Designing a minibinder against a DUF302 domain-containing protein

The starting design is a 69-residue minibinder that lays two helices and a terminal strand against its target, a DUF302 domain-containing protein from the Terrabacteria group.

Target sequence: MDLTFDEAMRRVREALAVQGFGVLSEIDVRATLASKLDVAMEPYVILGACNPHLAHRALEADRSIGMLLPCNVVVRGNPDGGSIVQALDPEAMVELTGLPELRPVADEARRKLDASLASLG

Starting design: MKLSIKEVLQILKRYVHDNPILEKIFDKFEEAVDNGEFEDDDEDAQDIIKFLITEILLDKYGKGEVELR

The binder's second and third helices gather Ile25, Phe29, Ile48 and Phe51 around a target helix bearing Val29, Leu33 and Leu37. The third helix continues across the target's sheet, and a loop leads into the binder's strand, which pairs with the backbone of target Ser83, Val85 and Ala87. All structures and effects on binding here are computed, so they are plausible estimates and not measurements. Each trial modifies the working design, the best one so far.

The first trial is E67Q, and its predicted interface is about as good as the starting one. On the binder's strand, Glu67 hydrogen-bonds to target Asn78. Glutamine keeps that bond and adds one to the backbone of target Gly81, so the negative charge seems dispensable. The working design is unchanged.

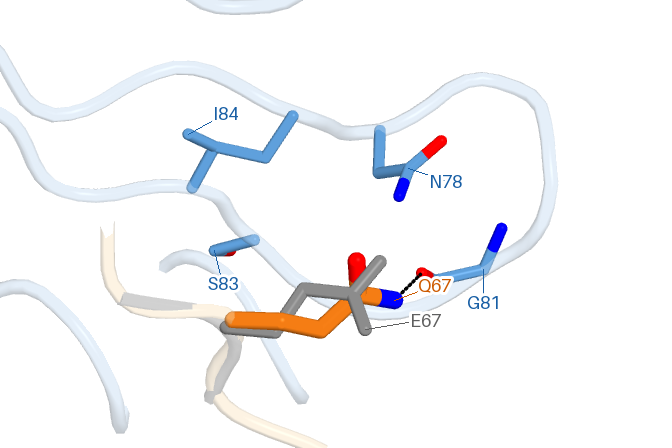
E67Q, with the old side chain in gray, the new in orange, and target Asn78, Gly81, Ser83 and Ile84 in blue. In every panel, a dashed line is a polar contact in that particular model; the text counts only contacts that most of the models share.

Variant I48L/F51I/E55Q/Y61R is predicted to lower affinity sharply and is dropped. In the third helix, positions 48 and 51 both lose target Leu33, and 51 also loses Tyr44. In the loop, Arg61 forms a salt bridge with target Glu95 but gives up contact with Ala92 and a backbone bond to Asp89. Poorer hydrophobic packing is a plausible cause, though no single mutation can be blamed.

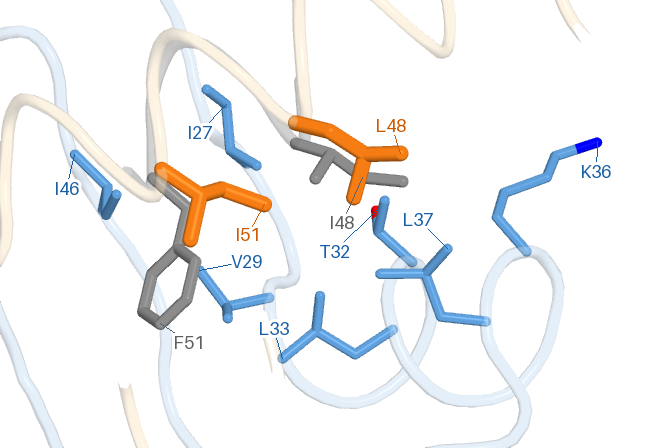
F51I and I48L beside target Ile27, Val29, Thr32, Leu33 and Leu37.

Following E67D, the binder is expected to bind about as tightly as the working design. The shorter aspartate loses the hydrogen bond to target Asn78, which suggests that this bond contributes little, as is common where water can compete. Glu67 stays.

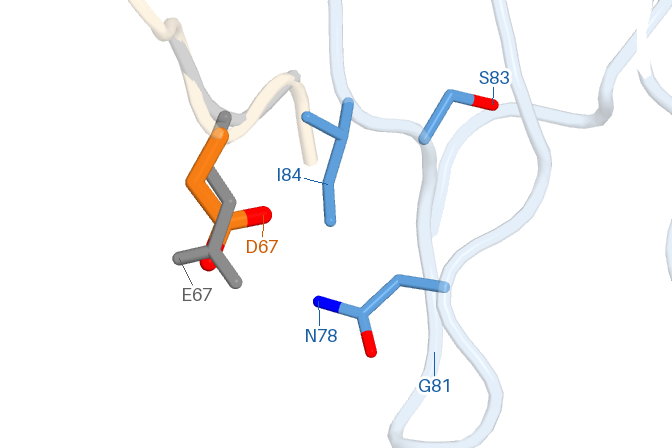
E67D near target Asn78, Gly81 and Ser83.

The modelled interface for D47L is likely worse than that of the working design. Both aspartate and leucine at this third-helix position rest against target Ile27. Elsewhere, binder Thr54 loses its hydrogen bond to target Asn72, while binder Arg69 gains bonds to the target backbone. These mixed changes do not clearly explain the decline, and Asp47 is retained.

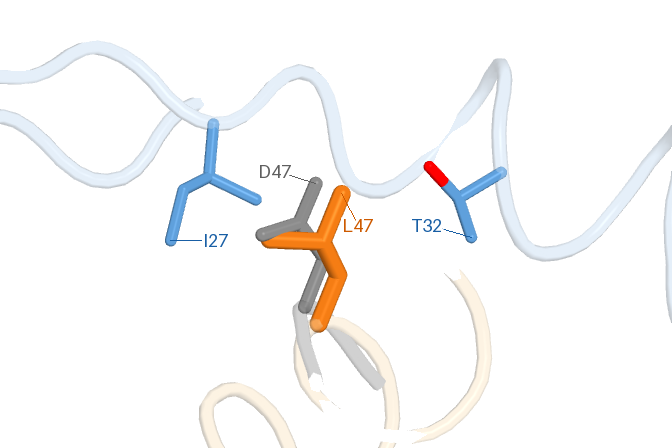
D47L beside target Ile27 and Thr32.

Variant F29M/F51Y/L57Y/V66F is computed to weaken binding. Met29 still meets target Leu37, and the enlarged side chains reach further across the target: Tyr51 to Met41, Tyr57 to Leu96, and Phe66, on the strand, to Ala118 and Gly121. Touching more surface need not mean fitting better, and the bulk may be awkward at one of these sites. None is kept.

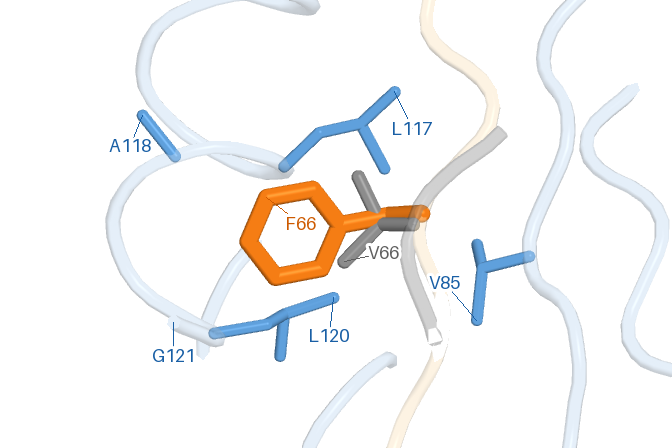
V66F among target Val85, Leu117, Ala118, Leu120 and Gly121.

Following Y61F, the binder is predicted to hold the target more tightly. Removing the hydroxyl from this loop residue costs a hydrogen bond to target Glu95, but the ring now meets Leu96 as well as Ala92 and Glu95. The backbone pairing also shifts: the bond to target Asp89 passes from binder residue 61 to Gly62, and the bond to target Ala87 from Lys63 to Gly64. A nonpolar ring probably settles better against this target helix. Y61F enters the working design.

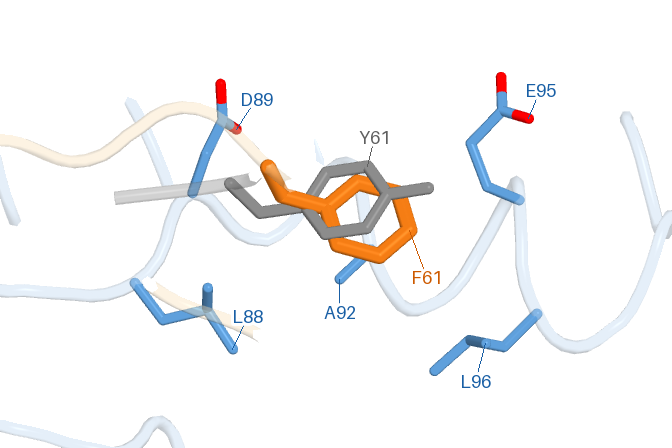
Y61F with target Asp89, Ala92, Glu95 and Leu96.

With L57M, the predicted interface is about equal to that of the new working design. Near the end of the third helix, methionine covers target Leu88 just as leucine does, so either hydrophobic chain appears adequate. The mutation is not adopted.

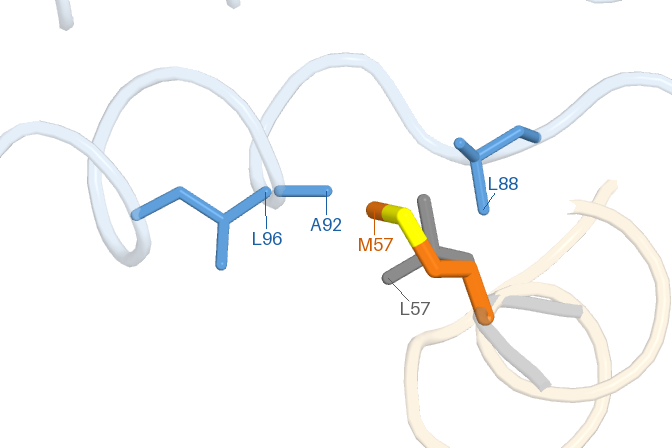
L57M near target Leu88, Ala92 and Leu96.

Variant V8N/D47A/K63P/R69N is predicted to reduce affinity and is set aside. At the binder's terminus, Asn69 loses arginine's salt bridge to target Asp2 and its bonds to the backbone of Asp80 and Gly81. Ala47 largely releases target Ile27, and on either side of Pro63 the glycines lose their backbone bonds to the target. Asn8 has no lasting target contact but could unsettle the binder's first helix. These effects cannot be separated.

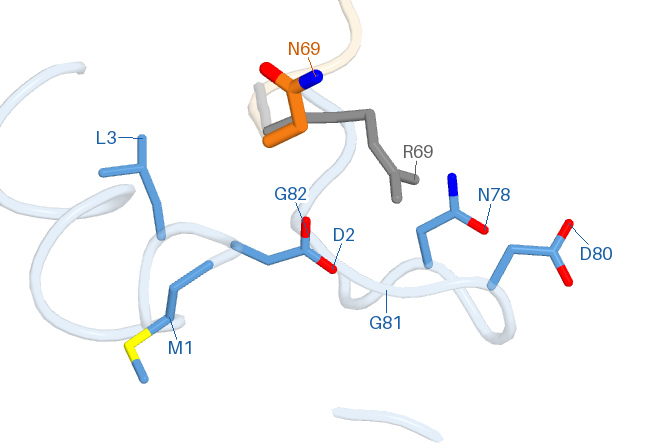
R69N near target Asp2, Leu3, Asp80 and Gly81.

Following K50A/L57I/G62S/E67K, the binder is expected to bind far less tightly. Ile57 still covers target Leu88, but Ala50 only grazes target Ile27, and Lys67 makes no bond to target Asn78. With serine at 62, the backbone pairing returns to its starting arrangement and Phe61 leaves target Leu96. Glycine may allow a loop shape that serine resists, although this trial does not isolate it. The working design stands.

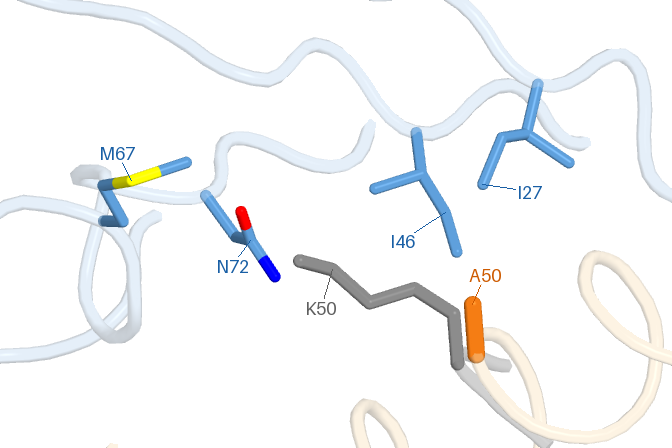
K50A with target Ile27, Ile46 and Asn72.

The computed interface for K28L is on a par with that of the working design. Lys28, in the second helix, lies against target Val39, whereas leucine scarcely reaches it. This contact seems to matter little, and the lysine remains.

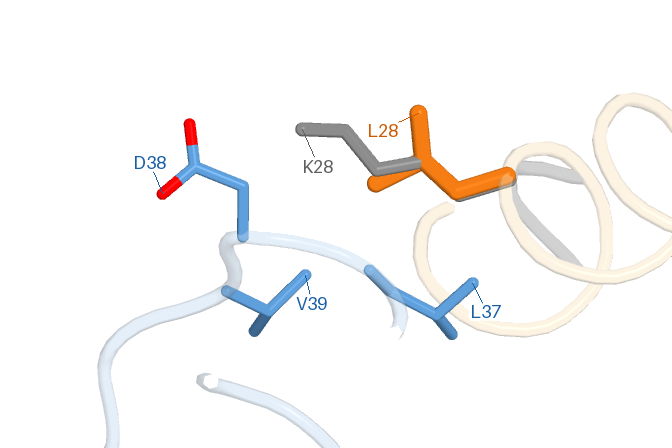
K28L beside target Leu37, Asp38 and Val39.

Variant E65K is modelled as lowering affinity. On the strand, lysine preserves the packing against target Ile84 and Gln86 but loses the hydrogen bond to Gln86, and Phe61 again slips off target Leu96. Target Arg76, which pairs with Glu65 in the starting design, may also make a positive charge unwelcome here. Glu65 is kept.

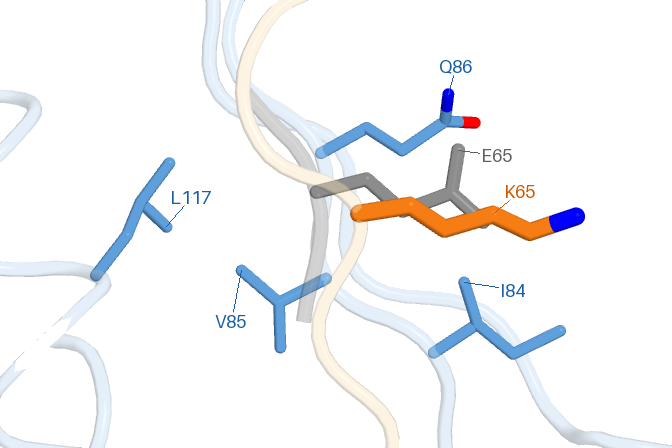
E65K with target Ile84, Val85 and Gln86.

Following K50H/E55D/V66L/E67R, predicted binding is much weaker, and the variant is discarded. His50 gains a hydrogen bond to target Asn72, but the shorter Asp55 no longer lies against target Tyr44, though it still bonds to it. On the strand, Leu66 keeps its backbone bond to target Val85 while losing the packing there, and Arg67 loses the bond to target Asn78. Phe61 also parts from target Leu96, so several packing losses may add up.

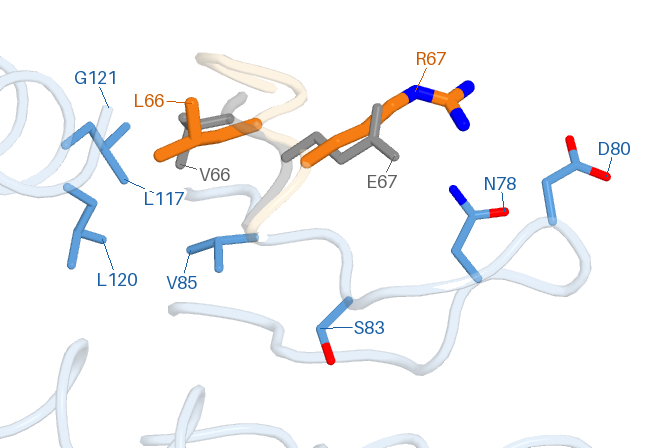
V66L and E67R with target Asn78, Ser83, Val85, Leu117 and Leu120.

The predicted interface for L58R is poorer than that of the working design. Leu58, in the third helix, sits over Gln86 and Leu88 of the target's sheet. Arginine hydrogen-bonds to Gln86 but abandons Leu88 and brings its charge close to target Arg76. Repulsion and lost hydrophobic contact probably outweigh the new bond, and Leu58 stays.

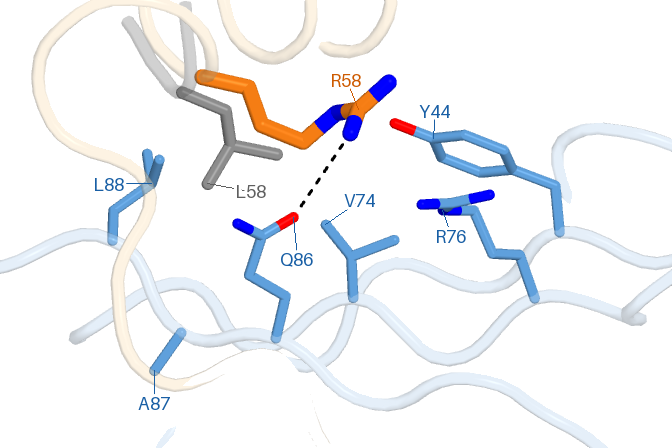
L58R among target Val74, Arg76, Gln86 and Leu88.

Variant I48H is predicted to cause a large loss of affinity and is rejected. Ile48 nestles against target Thr32, Leu33 and Leu37. Histidine touches all of these and Lys36 too, while binder Phe29 loses contact with target Leu37. The likely problem is chemistry and shape: a flat, polar ring is a poor replacement for a branched hydrocarbon within a hydrophobic cluster.

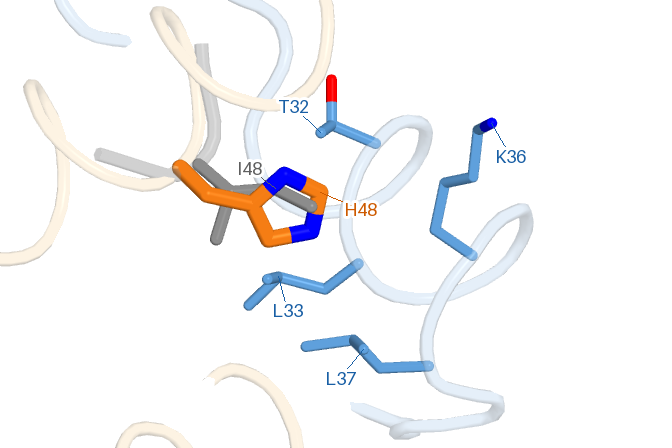
I48H against target Thr32, Leu33, Lys36 and Leu37.

Following I25V/K63P/G64I/E67S, the binder is expected to bind about as well as the working design. Val25 still meets target Leu33, and Pro63 still meets target Gln86. Ile64 supplies a side chain where glycine has none, reaching target Arg110, Leu113, Asp114 and Leu117. However, Ser67 loses the bond to target Asn78, and Gly62 its backbone bond to target Asp89. Gains and losses may cancel, and nothing is carried forward.

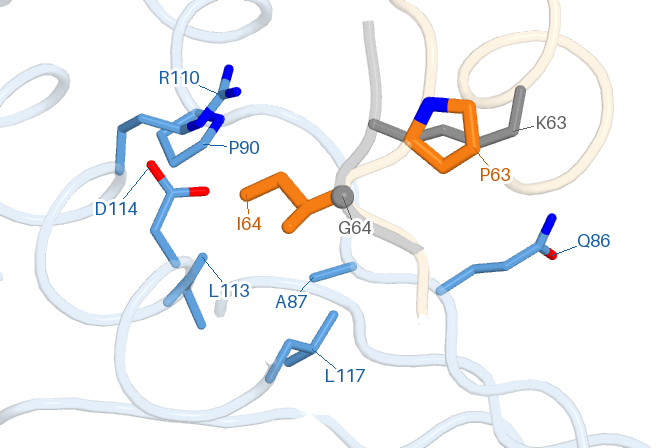
G64I and K63P with target Gln86, Ala87, Arg110, Leu113 and Asp114.

The modelled interface for I21F/L57M/G64L/L68I is likely better than that of the working design. In the second helix, Ile21 has no lasting target contact, but phenylalanine reaches target Leu33, Val39 and Met41. On the strand, Leu64 keeps the backbone bond to target Ala87 and adds packing against Arg110, Leu113 and Asp114. Met57 and Ile68 preserve the contacts of the leucines they replace. The new packing at 21 and 64 is the likeliest explanation, though neither is tested alone. All four mutations join the working design.

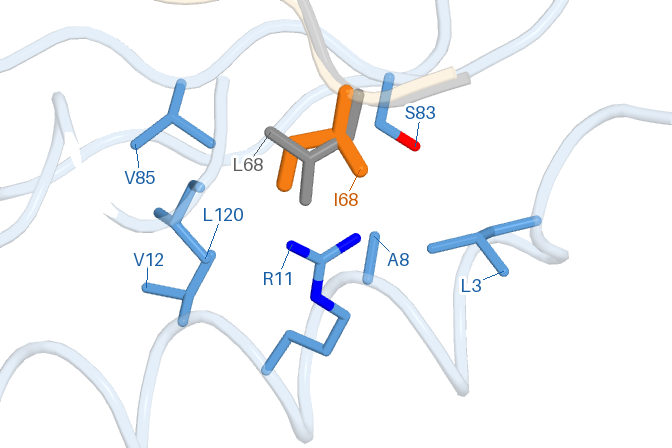
L68I among target Leu3, Ala8, Val85 and Leu120.

Variant L3P/D47A/L58F/R69N is predicted to preserve affinity. Binder Pro3 makes no lasting target contact. Phe58 keeps target Gln86 and Leu88 and adds Val74 and Ala87, while Ala47 withdraws from target Ile27 and Asn69 loses its links to target Asp2 and Leu3. The ring may compensate for those losses, but the variant is not adopted.

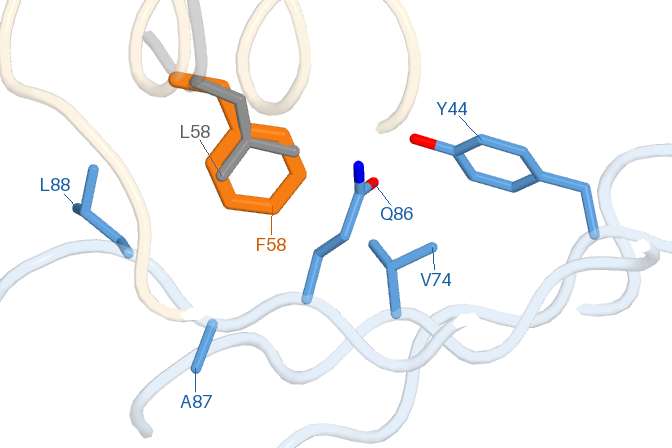
L58F over target Val74, Gln86, Ala87 and Leu88.

The best design overall is I21F/L57M/Y61F/G64L/L68I. It is predicted to bind far better than the starting design, and its interface is modelled with confidence.

Final design: MKLSIKEVLQILKRYVHDNPFLEKIFDKFEEAVDNGEFEDDDEDAQDIIKFLITEIMLDKFGKLEVEIR

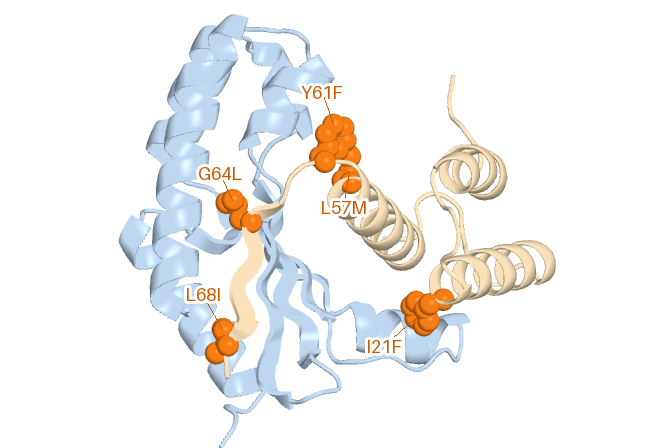
The final complex, with the target in pale blue, the binder in pale orange, and the side chains that differ from the start as orange spheres.

The predictions favor a binder that covers this target's hydrophobic patches while extending its sheet. Around target Leu33 and Leu37, they favor a nonpolar cluster of binder Phe21, Ile25, Phe29, Ile48 and Phe51. Over target Leu88 and Leu96, they favor leucine or methionine at 57, a hydrophobic residue at 58, and phenylalanine over tyrosine at 61. The paired strand does best with Leu64, Val66 and Ile68 facing the target's helices and glutamate at 65, although the evidence for 21, 64, 66 and 68 comes only from combined mutations.

Binder positions 28 and 67 tolerate the single mutations tried, so not every contact needs preserving. The predictions argue against histidine at 48, leucine at 47, and positive charge at 58 or 65, near target Arg76. Added bulk or an extra hydrogen bond is not enough by itself, and the favored designs extend nonpolar contact while keeping the strand paired.